# Substitutions in a nanobody designed against LptA

The target was the lipopolysaccharide export system protein LptA from Oceanicoccus: MRHRLSYTLATLVLALLHQTSMALPEDSKLPINIQSDRASQKTNTDGEITEYFGNVLMTQGSLKISGDHIVVRSKNRKVISIVALGKPAHFEQQSDPAKAPIKADANKLDYRLKQDTVILSDNASIEQNGTTVTGQKIEYNIASEQVKAQGGKDESSRVQMVLIPETSSDTEASPTTENNNSKQP

The starting binder was a nanobody (VHH): QVQLQESGGGLVQPGGSLRLSCAASGSILEIYEMGWYRQTPGNQRELVATIYSNGYIDYADSLKGRFTISRENAENTVYLQMNSLKPEDTAIYYCKYFLWGGGDPPDLYWGQGTQVTVSS

Structure prediction before any mutation:
């Protein structure tokens, strides 16, 4: 009785944890927190403009954006756009702990919250698990994980992709013959 | 829509002075940064000076004291006064604006560049 109840309770908790993990909120729906050395805000007929200066760090769940200067436009207490500048500005996200984090750099980052899209401009690069894409402009959709890259006019600004091949050195020597252990269940 | 017009470059002797100007025109609703960068062959653009909308000014350390950035908000114009010029200051000077033009989110705009040559 106690073992079945304990097992049933643990299974239910594990199932709830699995459901919660698989149904984690998207970063774009979580609160935005911004830290900086200095800030100023003004209001115009189209809403509010808030500027953050110096060592700026923006977080939204697992999403992190850093830079030297971030401009936030909002209306009716709703953020419309976030533009980050830096040398470079940096973007990082790991919404799925089973995947390597996405990391990106560019001199300008444009986070369009309604489109769930980050647009990276000027010396843009994006990397995950060693695979790197560089270009003049990279568009990254957070929800679909789609990457679009565009080059510039110069040879150094053309789209480039660097793939890190999985080395076979771990299995290069001699593939072991099939395991002859017949005791396996 | 937004256009930047640079002027004031040219040839000058060591120890001389130049004043660069850059006027922004077109659809401009907010200006967040005005600044100057320079580029020598084979190198990346480097900061010379930036004025932020809150009045803070950032200079490259090596140029502080010789170069002065200023702005004229009524005409959307940024200036760079360059004094005690050295041959090492020879470069293409670019103005940069970070501004909102009313359409898409705020964006960066670069001038075409103006050559400054300090003869040796």
């Amino acid at each position: 009785m106690r073992h079945r109840l304990s097992y049933t309770l643990a299974t239910l908790v594990l199932a709830l944890l699995h459901q919660t993990s698989m149904a984690l909120p998207e970063d774009s729906k979580l609160p935005i927190n911004i830290q900086s050395d200095r800030a100023s805000q003004k209001t115009n007929t189209d809403g509010e403009i808030t500027e953050y200066f110096g060592n700026v760090l923006m977080t939204q769940g697992s999403l992190k954006i850093s830079g030297d200067h971030i401009v936030v436009r909002s209306k009716n207490r709703k953020v419309i756009s976030i533009v980050a500048l830096g040398k470079p500005a940096h973007f990082e996200q790991q919404s799925d702990p089973a995947k390597a984090p996405i990391k990106a750099d560019a001199n300008k980052l444009d986070y369009r919250l309604k489109q769930d899209t980050v647009i990276l401009s000027d010396n843009a690069s994006i990397e995950q698990n060693g695979t790197t894409v560089t270009g003049q402009k990279i568009e990254y959709n957070i929800a679909s994980e789609q990457v679009k890259a565009q080059g510039g006019k110069d040879e150094s600004s053309r789209v480039q992709m660097v793939l890190i091949p999985e080395t076979s050195s771990d299995t290069e020597a001699s593939p072991t013959t099939e395991n002859n252990n017949s005791k396996q269940p | 829509q937004v256009q930047l017009q640079e002027s004031g470059g040219g040839l000058v002797q060591p120890g001389g002075s130049l004043r660069l100007s850059c006027a922004a025109s077109g659809s401009i609703l907010e200006i967040y940064e005005m600044g100057w960068y320079r580029q020598t062959p084979g190198n990346q653009r480097e900061l010379v000076a930036t004025i932020y909308s809150n009045g803070y000014i950032d200079y490259a350390d090596s140029l502080k004291g010789r170069f002065t950035i200023s702005r004229e908000n009524a005409e959307n114009t940024v200036y760079l006064q360059m004094n005690s010029l050295k041959p090492e200051d020879t470069a293409i000077y670019y103005c940069k604006y970070f501004l909102w033009g009313g359409g898409d989110p705020p964006d960066l705009y670069w001038g075409q560049g103006t050559q400054v040559t300090v003869s040796s």

The site lay mainly on the target's β-strands, where nonpolar Ile49, Phe53, Val71, Val83 and Leu85 sat alongside His69, acidic Glu51 and Asp110, and several lysines and arginines. The binder met it with all three complementarity-determining loops, CDR1, CDR2 and CDR3. Residues are numbered sequentially along each chain, without an antibody numbering scheme.

All structures and binding effects described here were computed, and none was measured. Each candidate carried one substitution and was compared with the best design so far.

## Glu33→Gly

In this model, Glu33→Gly appeared to leave the binder worse at binding the target. Glu33, in CDR1, had rested against the target's His69 and formed a hydrogen bond with it. Glycine has no side chain to do either, and the candidate yielded no reliable bound structure. Glu33 was kept.

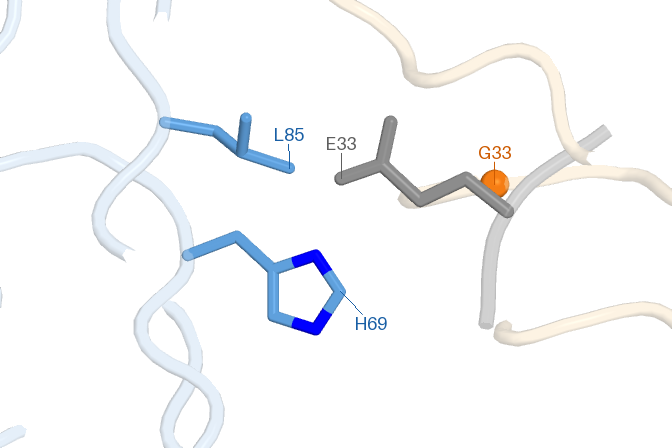
Glu33→Gly near the target's His69 and Leu85, with the old side chain in gray, the new one in orange and target residues in blue. In every panel, a dashed line is a polar contact in that particular model; only those that persist from model to model count as bonds in the text.

## Pro105→Ser

With Pro105→Ser introduced, the predicted affinity rose sharply. The CDR3 proline had lain against the target's Ser81 and Asp110 but could not donate a hydrogen bond. Serine formed one with Asp110, while the binder's neighboring Asp104 gained a backbone hydrogen bond to target Arg73 and a salt bridge with target Arg112. Removing the rigid ring may have let the loop settle against these charged residues. This candidate became the best design so far.

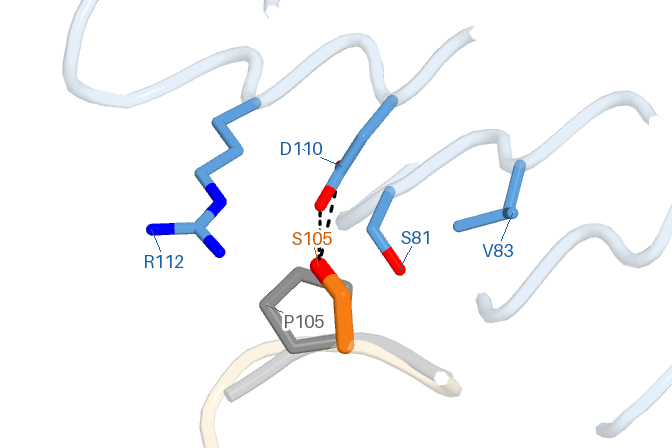
Pro105→Ser with the target's Ser81, Val83, Asp110 and Arg112.

## Glu33→Lys

Glu33→Lys greatly reduced predicted binding. In place of the glutamate that had bonded to target His69 stood a longer, positive side chain, and no dependable complex emerged. Together with the glycine result, this suggested that the position needed a hydrogen-bond acceptor for the histidine. The substitution was dropped.

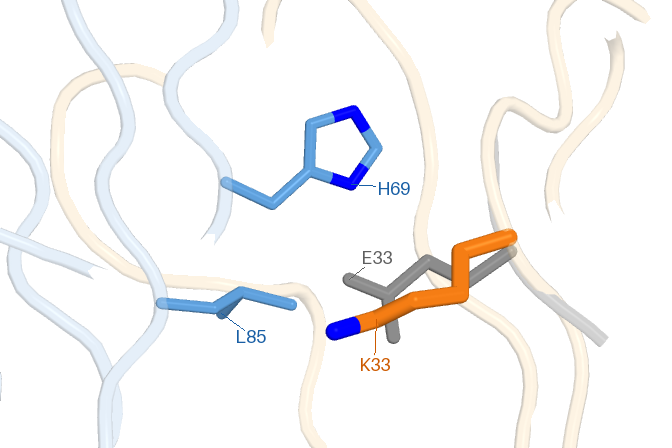
Glu33→Lys, laid onto the earlier design's pose, near the target's His69 and Leu85.

## Tyr32→Gln

Tyr32→Gln appeared, in the model, to make the binder much worse at binding. The CDR1 tyrosine had covered the target's Ile49, Glu51 and Val71. Glutamine kept the latter two but lost Ile49, and the salt bridge from binder Asp104 to target Arg112 also disappeared. A flexible amide was probably a poor replacement for a flat ring on this partly nonpolar patch. Tyr32 stayed.

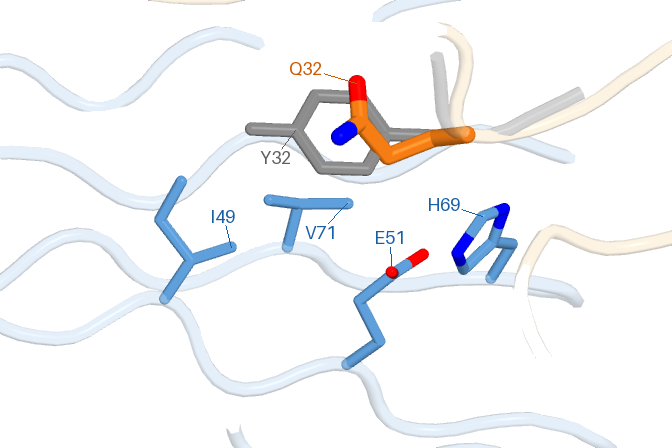
Tyr32→Gln with the target's Ile49, Glu51, His69 and Val71.

## Trp100→Asp

With Trp100→Asp in place, the computed affinity rose. The CDR3 tryptophan had leaned on the target's Ile49 and Arg73, whereas aspartate formed a salt bridge with Arg73. Pairing with the arginine's charge seemed to be worth more than covering it with a large ring. Asp100 was carried forward alongside Ser105.

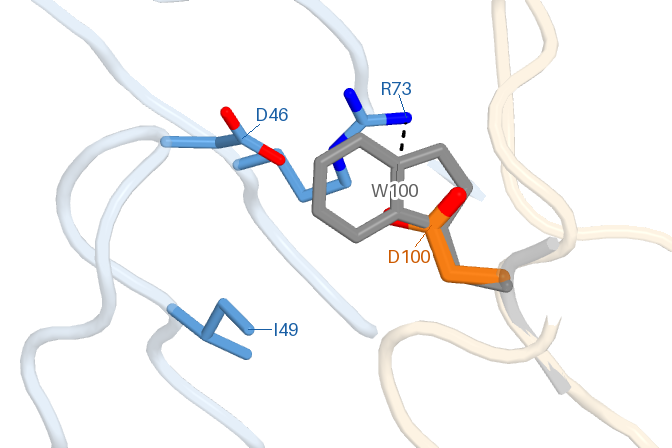
Trp100→Asp with the target's Asp46, Ile49 and Arg73.

## Ser105→Pro

In this binder, the reversion Ser105→Pro severely weakened predicted binding. Ser105 had by then been hydrogen-bonded to both Asp110 and Arg112 of the target. Proline has neither a hydroxyl nor a backbone NH, and the candidate could not be placed on the target with confidence. Serine evidently still mattered with Asp100 present, and it was retained.

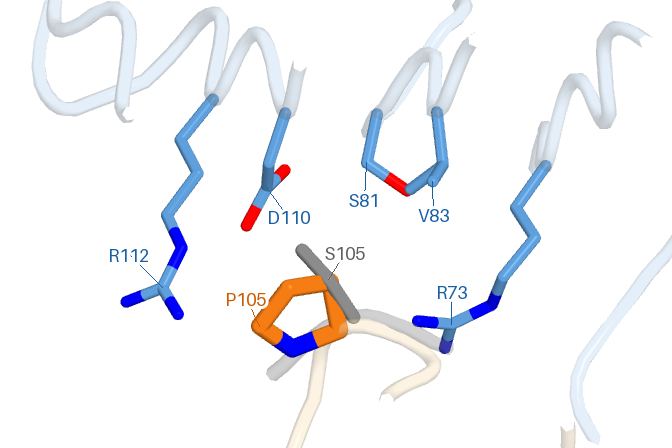
Ser105→Pro with the target's Arg73, Ser81, Val83, Asp110 and Arg112.

## Tyr32→Trp

In the model, Tyr32→Trp left the binder far less able to bind. Tyrosine had fitted against the target's Ile49, Glu51 and Val71, but tryptophan gave no trustworthy bound arrangement. Aromatic character alone was apparently insufficient, perhaps because the larger ring system did not fit. The tyrosine was kept.

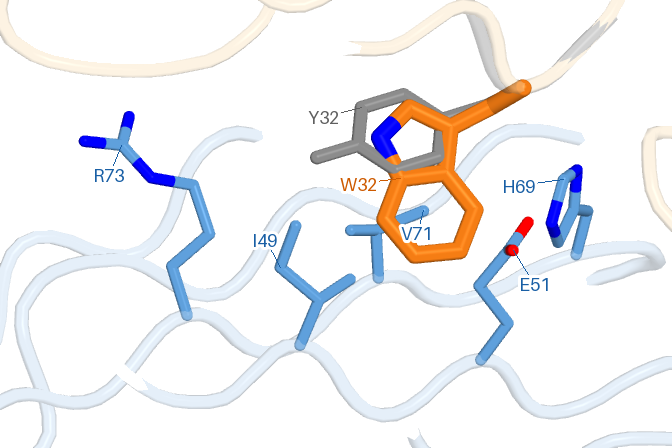
Tyr32→Trp, laid onto the earlier design's pose, with the target's Ile49, Glu51, His69, Val71 and Arg73.

## Asn54→Gln

With Asn54→Gln introduced, the predicted affinity held about steady. Both amides at this CDR2 position rested against the target's Phe53, and the extra methylene brought no new partner. The best design so far was unchanged.

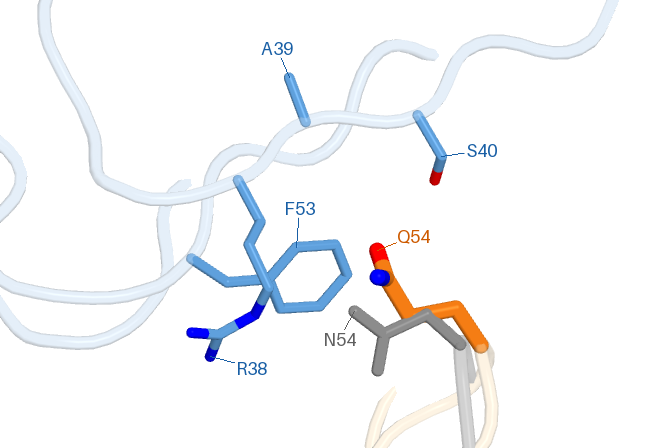
Asn54→Gln with the target's Arg38, Ala39, Ser40 and Phe53.

## Asn54→Asp

Asn54→Asp strongly boosted predicted binding. Aspartate, nearly the same shape as asparagine, preserved the contact with target Phe53 and added a salt bridge with target Arg38. Since the longer amide had made little difference, the negative charge was the likely cause. Asp54 joined Asp100 and Ser105 in the best design so far.

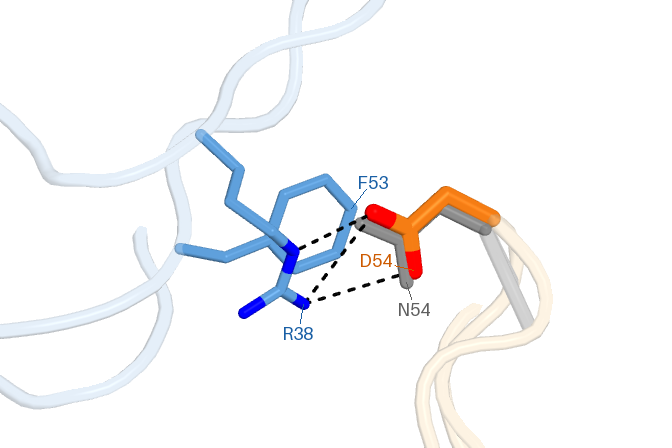
Asn54→Asp with the target's Arg38 and Phe53.

## Ser53→Asp

In this model, Ser53→Asp appeared to make the binder worse at binding. The CDR2 serine had formed a hydrogen bond with the target's Glu51. Aspartate gained a salt bridge with target Lys42, but it gave up that hydrogen bond and placed a negative charge close to Glu51. Binder Asp104 also lost its packing against target Arg112. These costs probably outweighed the new ion pair, and Ser53 remained.

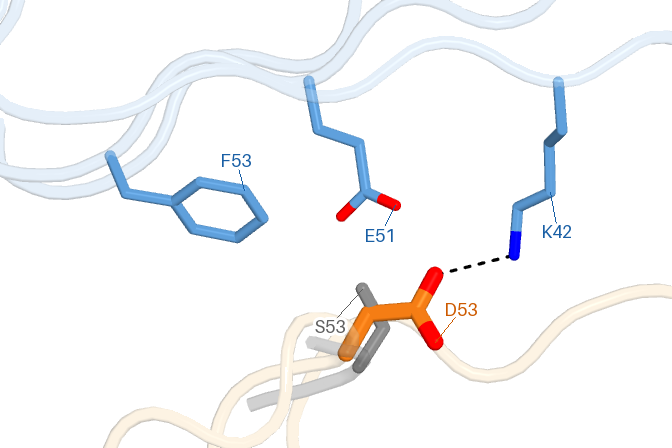
Ser53→Asp with the target's Lys42, Glu51 and Phe53.

## Asp104→Glu

After Asp104→Glu, the computed affinity was essentially unchanged. Either acid at this CDR3 position lay against the target's Arg112, formed a salt bridge with it and made a backbone hydrogen bond to target Arg73. The long, flexible arginine could presumably accommodate both lengths. Asp104 was kept.

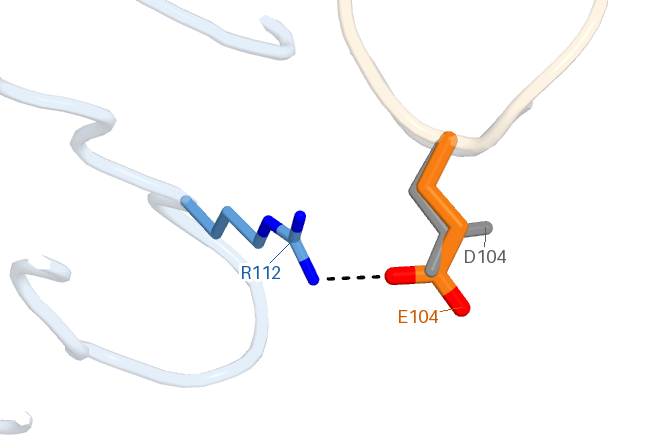
Asp104→Glu with the target's Arg112.

## Phe98→Val

Phe98→Val did not appreciably alter predicted binding. The CDR3 phenylalanine had spanned the target's His69, Val71, Val83 and Leu85, of which valine reached only Leu85. The binder's Asp104 also lost its packing against target Arg112, and Ser105 its hydrogen bond to that residue.

Elsewhere, binder Leu47 came to rest on target Lys87, while binder Leu108 touched target Asp122 and binder Trp110 formed a hydrogen bond with it. These gains may have offset the losses. Phe98 stayed.

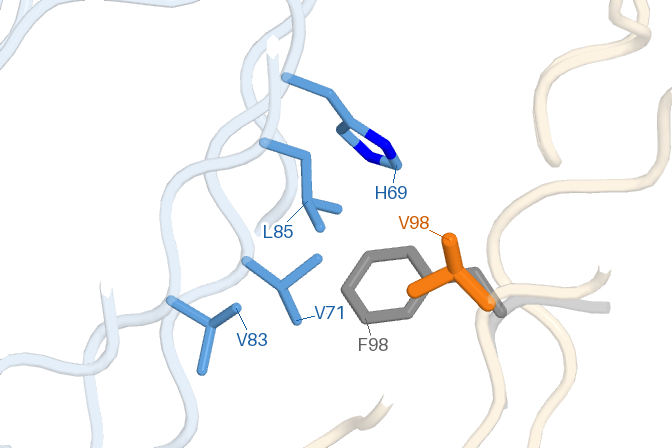
Phe98→Val with the target's His69, Val71, Val83 and Leu85.

## Glu30→Asp

In the model, Glu30→Asp left the binder about as good at binding as before. The shorter CDR1 acid no longer touched the target's Ile49, but it still lay against target Lys42 and kept the salt bridge with it. The charge pair seemed to matter more than the extra reach. The substitution was not adopted.

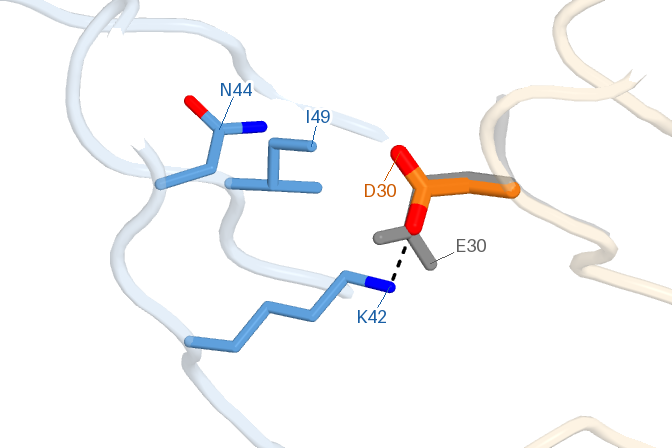
Glu30→Asp with the target's Lys42, Asn44 and Ile49.

## Phe98→Pro

With Phe98→Pro introduced, the predicted affinity fell steeply. The ring that had covered the target's His69, Val71, Val83 and Leu85 was gone, and no convincing complex was obtained. Because valine had been tolerated, lost bulk alone was an unlikely explanation. Proline may have distorted the backbone at the base of CDR3, and it was discarded.

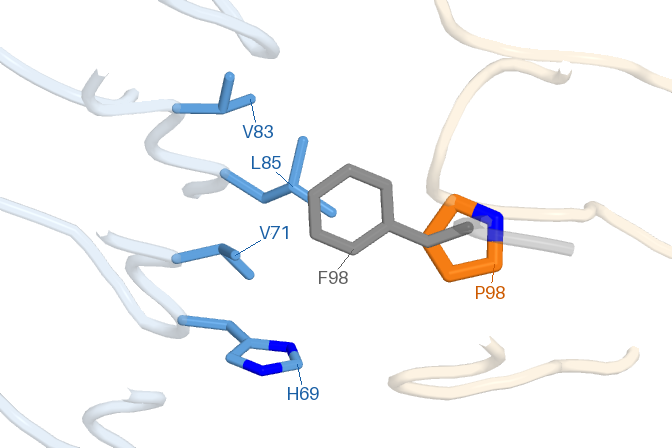
Phe98→Pro, laid onto the earlier design's pose, with the target's His69, Val71, Val83 and Leu85.

## Tyr32→Asp

In this binder, Tyr32→Asp reduced predicted binding. Aspartate still touched the target's Glu51 and Val71, but it lost Ile49 and brought a like charge near Glu51. Binder Pro106 gained contact with Val71 while losing its backbone hydrogen bond to target Lys108. The result again pointed to a close fit for tyrosine, which was retained, although the contacts did not explain why aspartate cost less than glutamine had.

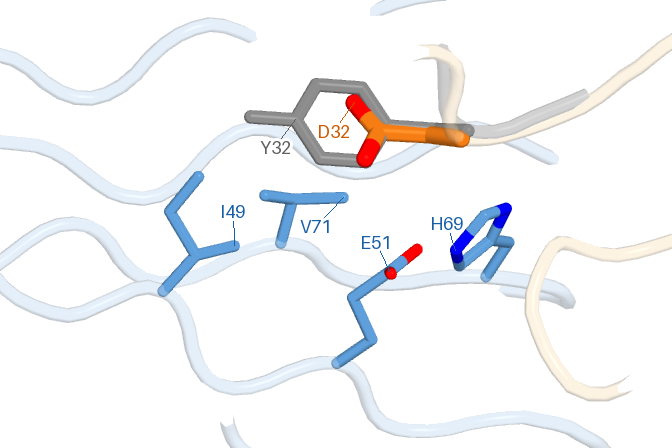
Tyr32→Asp with the target's Ile49, Glu51, His69 and Val71.

## Phe98→Asn

In this model, Phe98→Asn appeared to leave the binder much worse at binding. Like valine, asparagine kept only Leu85 among the phenylalanine's target partners. However, it gained nothing elsewhere, and binder Glu33 lost its packing against target His69. A polar amide was probably ill suited to this largely nonpolar surface. Phe98 was kept.

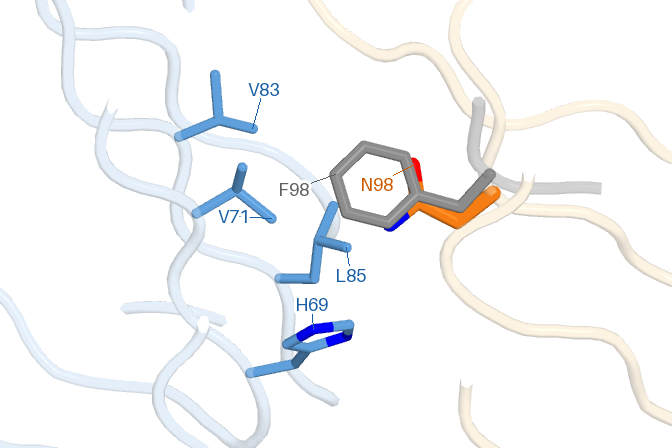
Phe98→Asn with the target's His69, Val71, Val83 and Leu85.

## Leu108→Ala

With Leu108→Ala in place, the computed affinity fell. The CDR3 leucine had rested on the target's Leu85, whereas alanine made no lasting contact with the target. Binder Phe98 also drew away from target His69 and Val71, which suggested that the leucine helped hold the ring in position. Leu108 remained.

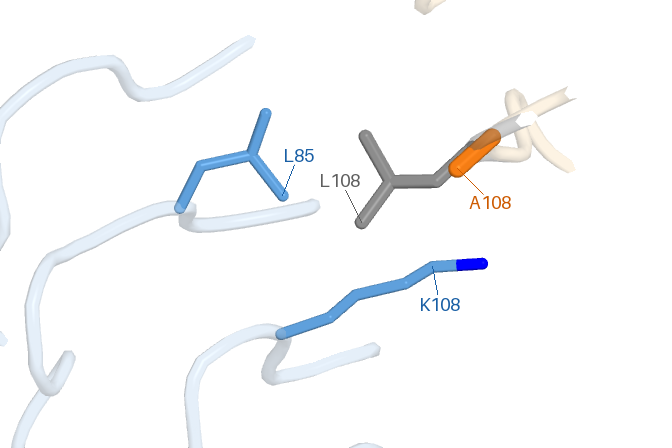
The binder's Leu108→Ala with the target's Leu85 and Lys108.

## Asp54→Leu

Asp54→Leu weakened predicted binding. Leucine lay against the target's Phe53 and Ser40 but could not keep the salt bridge with target Arg38. Binder Asp104 also lost its packing on target Arg112, and binder Pro106 its backbone hydrogen bond to target Lys108. As with the amides, a neutral side chain seemed unable to match the charge pair, and Asp54 was retained.

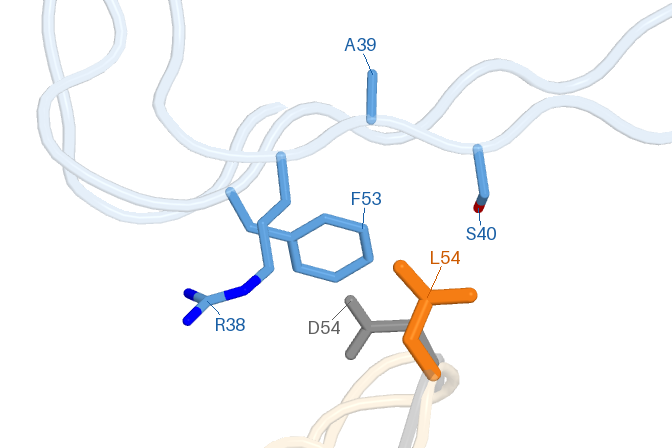
Asp54→Leu with the target's Arg38, Ala39, Ser40 and Phe53.

## The final design and what the target favored

The best design overall combined Asn54→Asp, Trp100→Asp and Pro105→Ser. Its interface was modelled with confidence, and it was predicted to bind far better than the starting nanobody.

Its sequence was: QVQLQESGGGLVQPGGSLRLSCAASGSILEIYEMGWYRQTPGNQRELVATIYSDGYIDYADSLKGRFTISRENAENTVYLQMNSLKPEDTAIYYCKYFLDGGGDSPDLYWGQGTQVTVSS

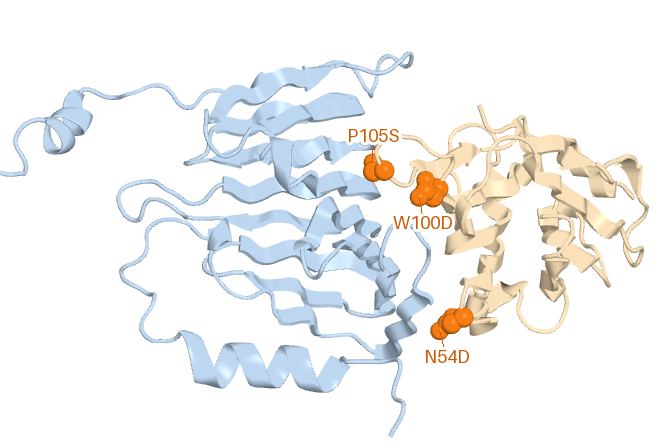
The whole final complex, with the target in pale blue, the binder in pale orange and the side chains that differ from the start as orange spheres.

The predictions favored acidic side chains facing the target's basic residues. Binder Asp54 paired with Arg38, Asp100 with Arg73, Asp104 with Arg112, Glu30 with Lys42, and Asp107, which was never varied, with Lys108. Either acid served at positions 30 and 104. Specific hydrogen-bond partners were also preferred: binder Glu33 for the target's His69, Ser53 for its Glu51, and Ser105 for its Asp110 and Arg112.

On the target's nonpolar surface, the predictions favored binder Tyr32 over Ile49 and Val71, Leu108 against Leu85, and a hydrophobic residue at position 98, either phenylalanine or valine. They argued against acids at binder positions 32 and 53, beside the target's Glu51, and against proline at 98 or 105. Glycine or lysine at 33, glutamine or tryptophan at 32, asparagine at 98 and shortening Leu108 to alanine were likewise disfavored.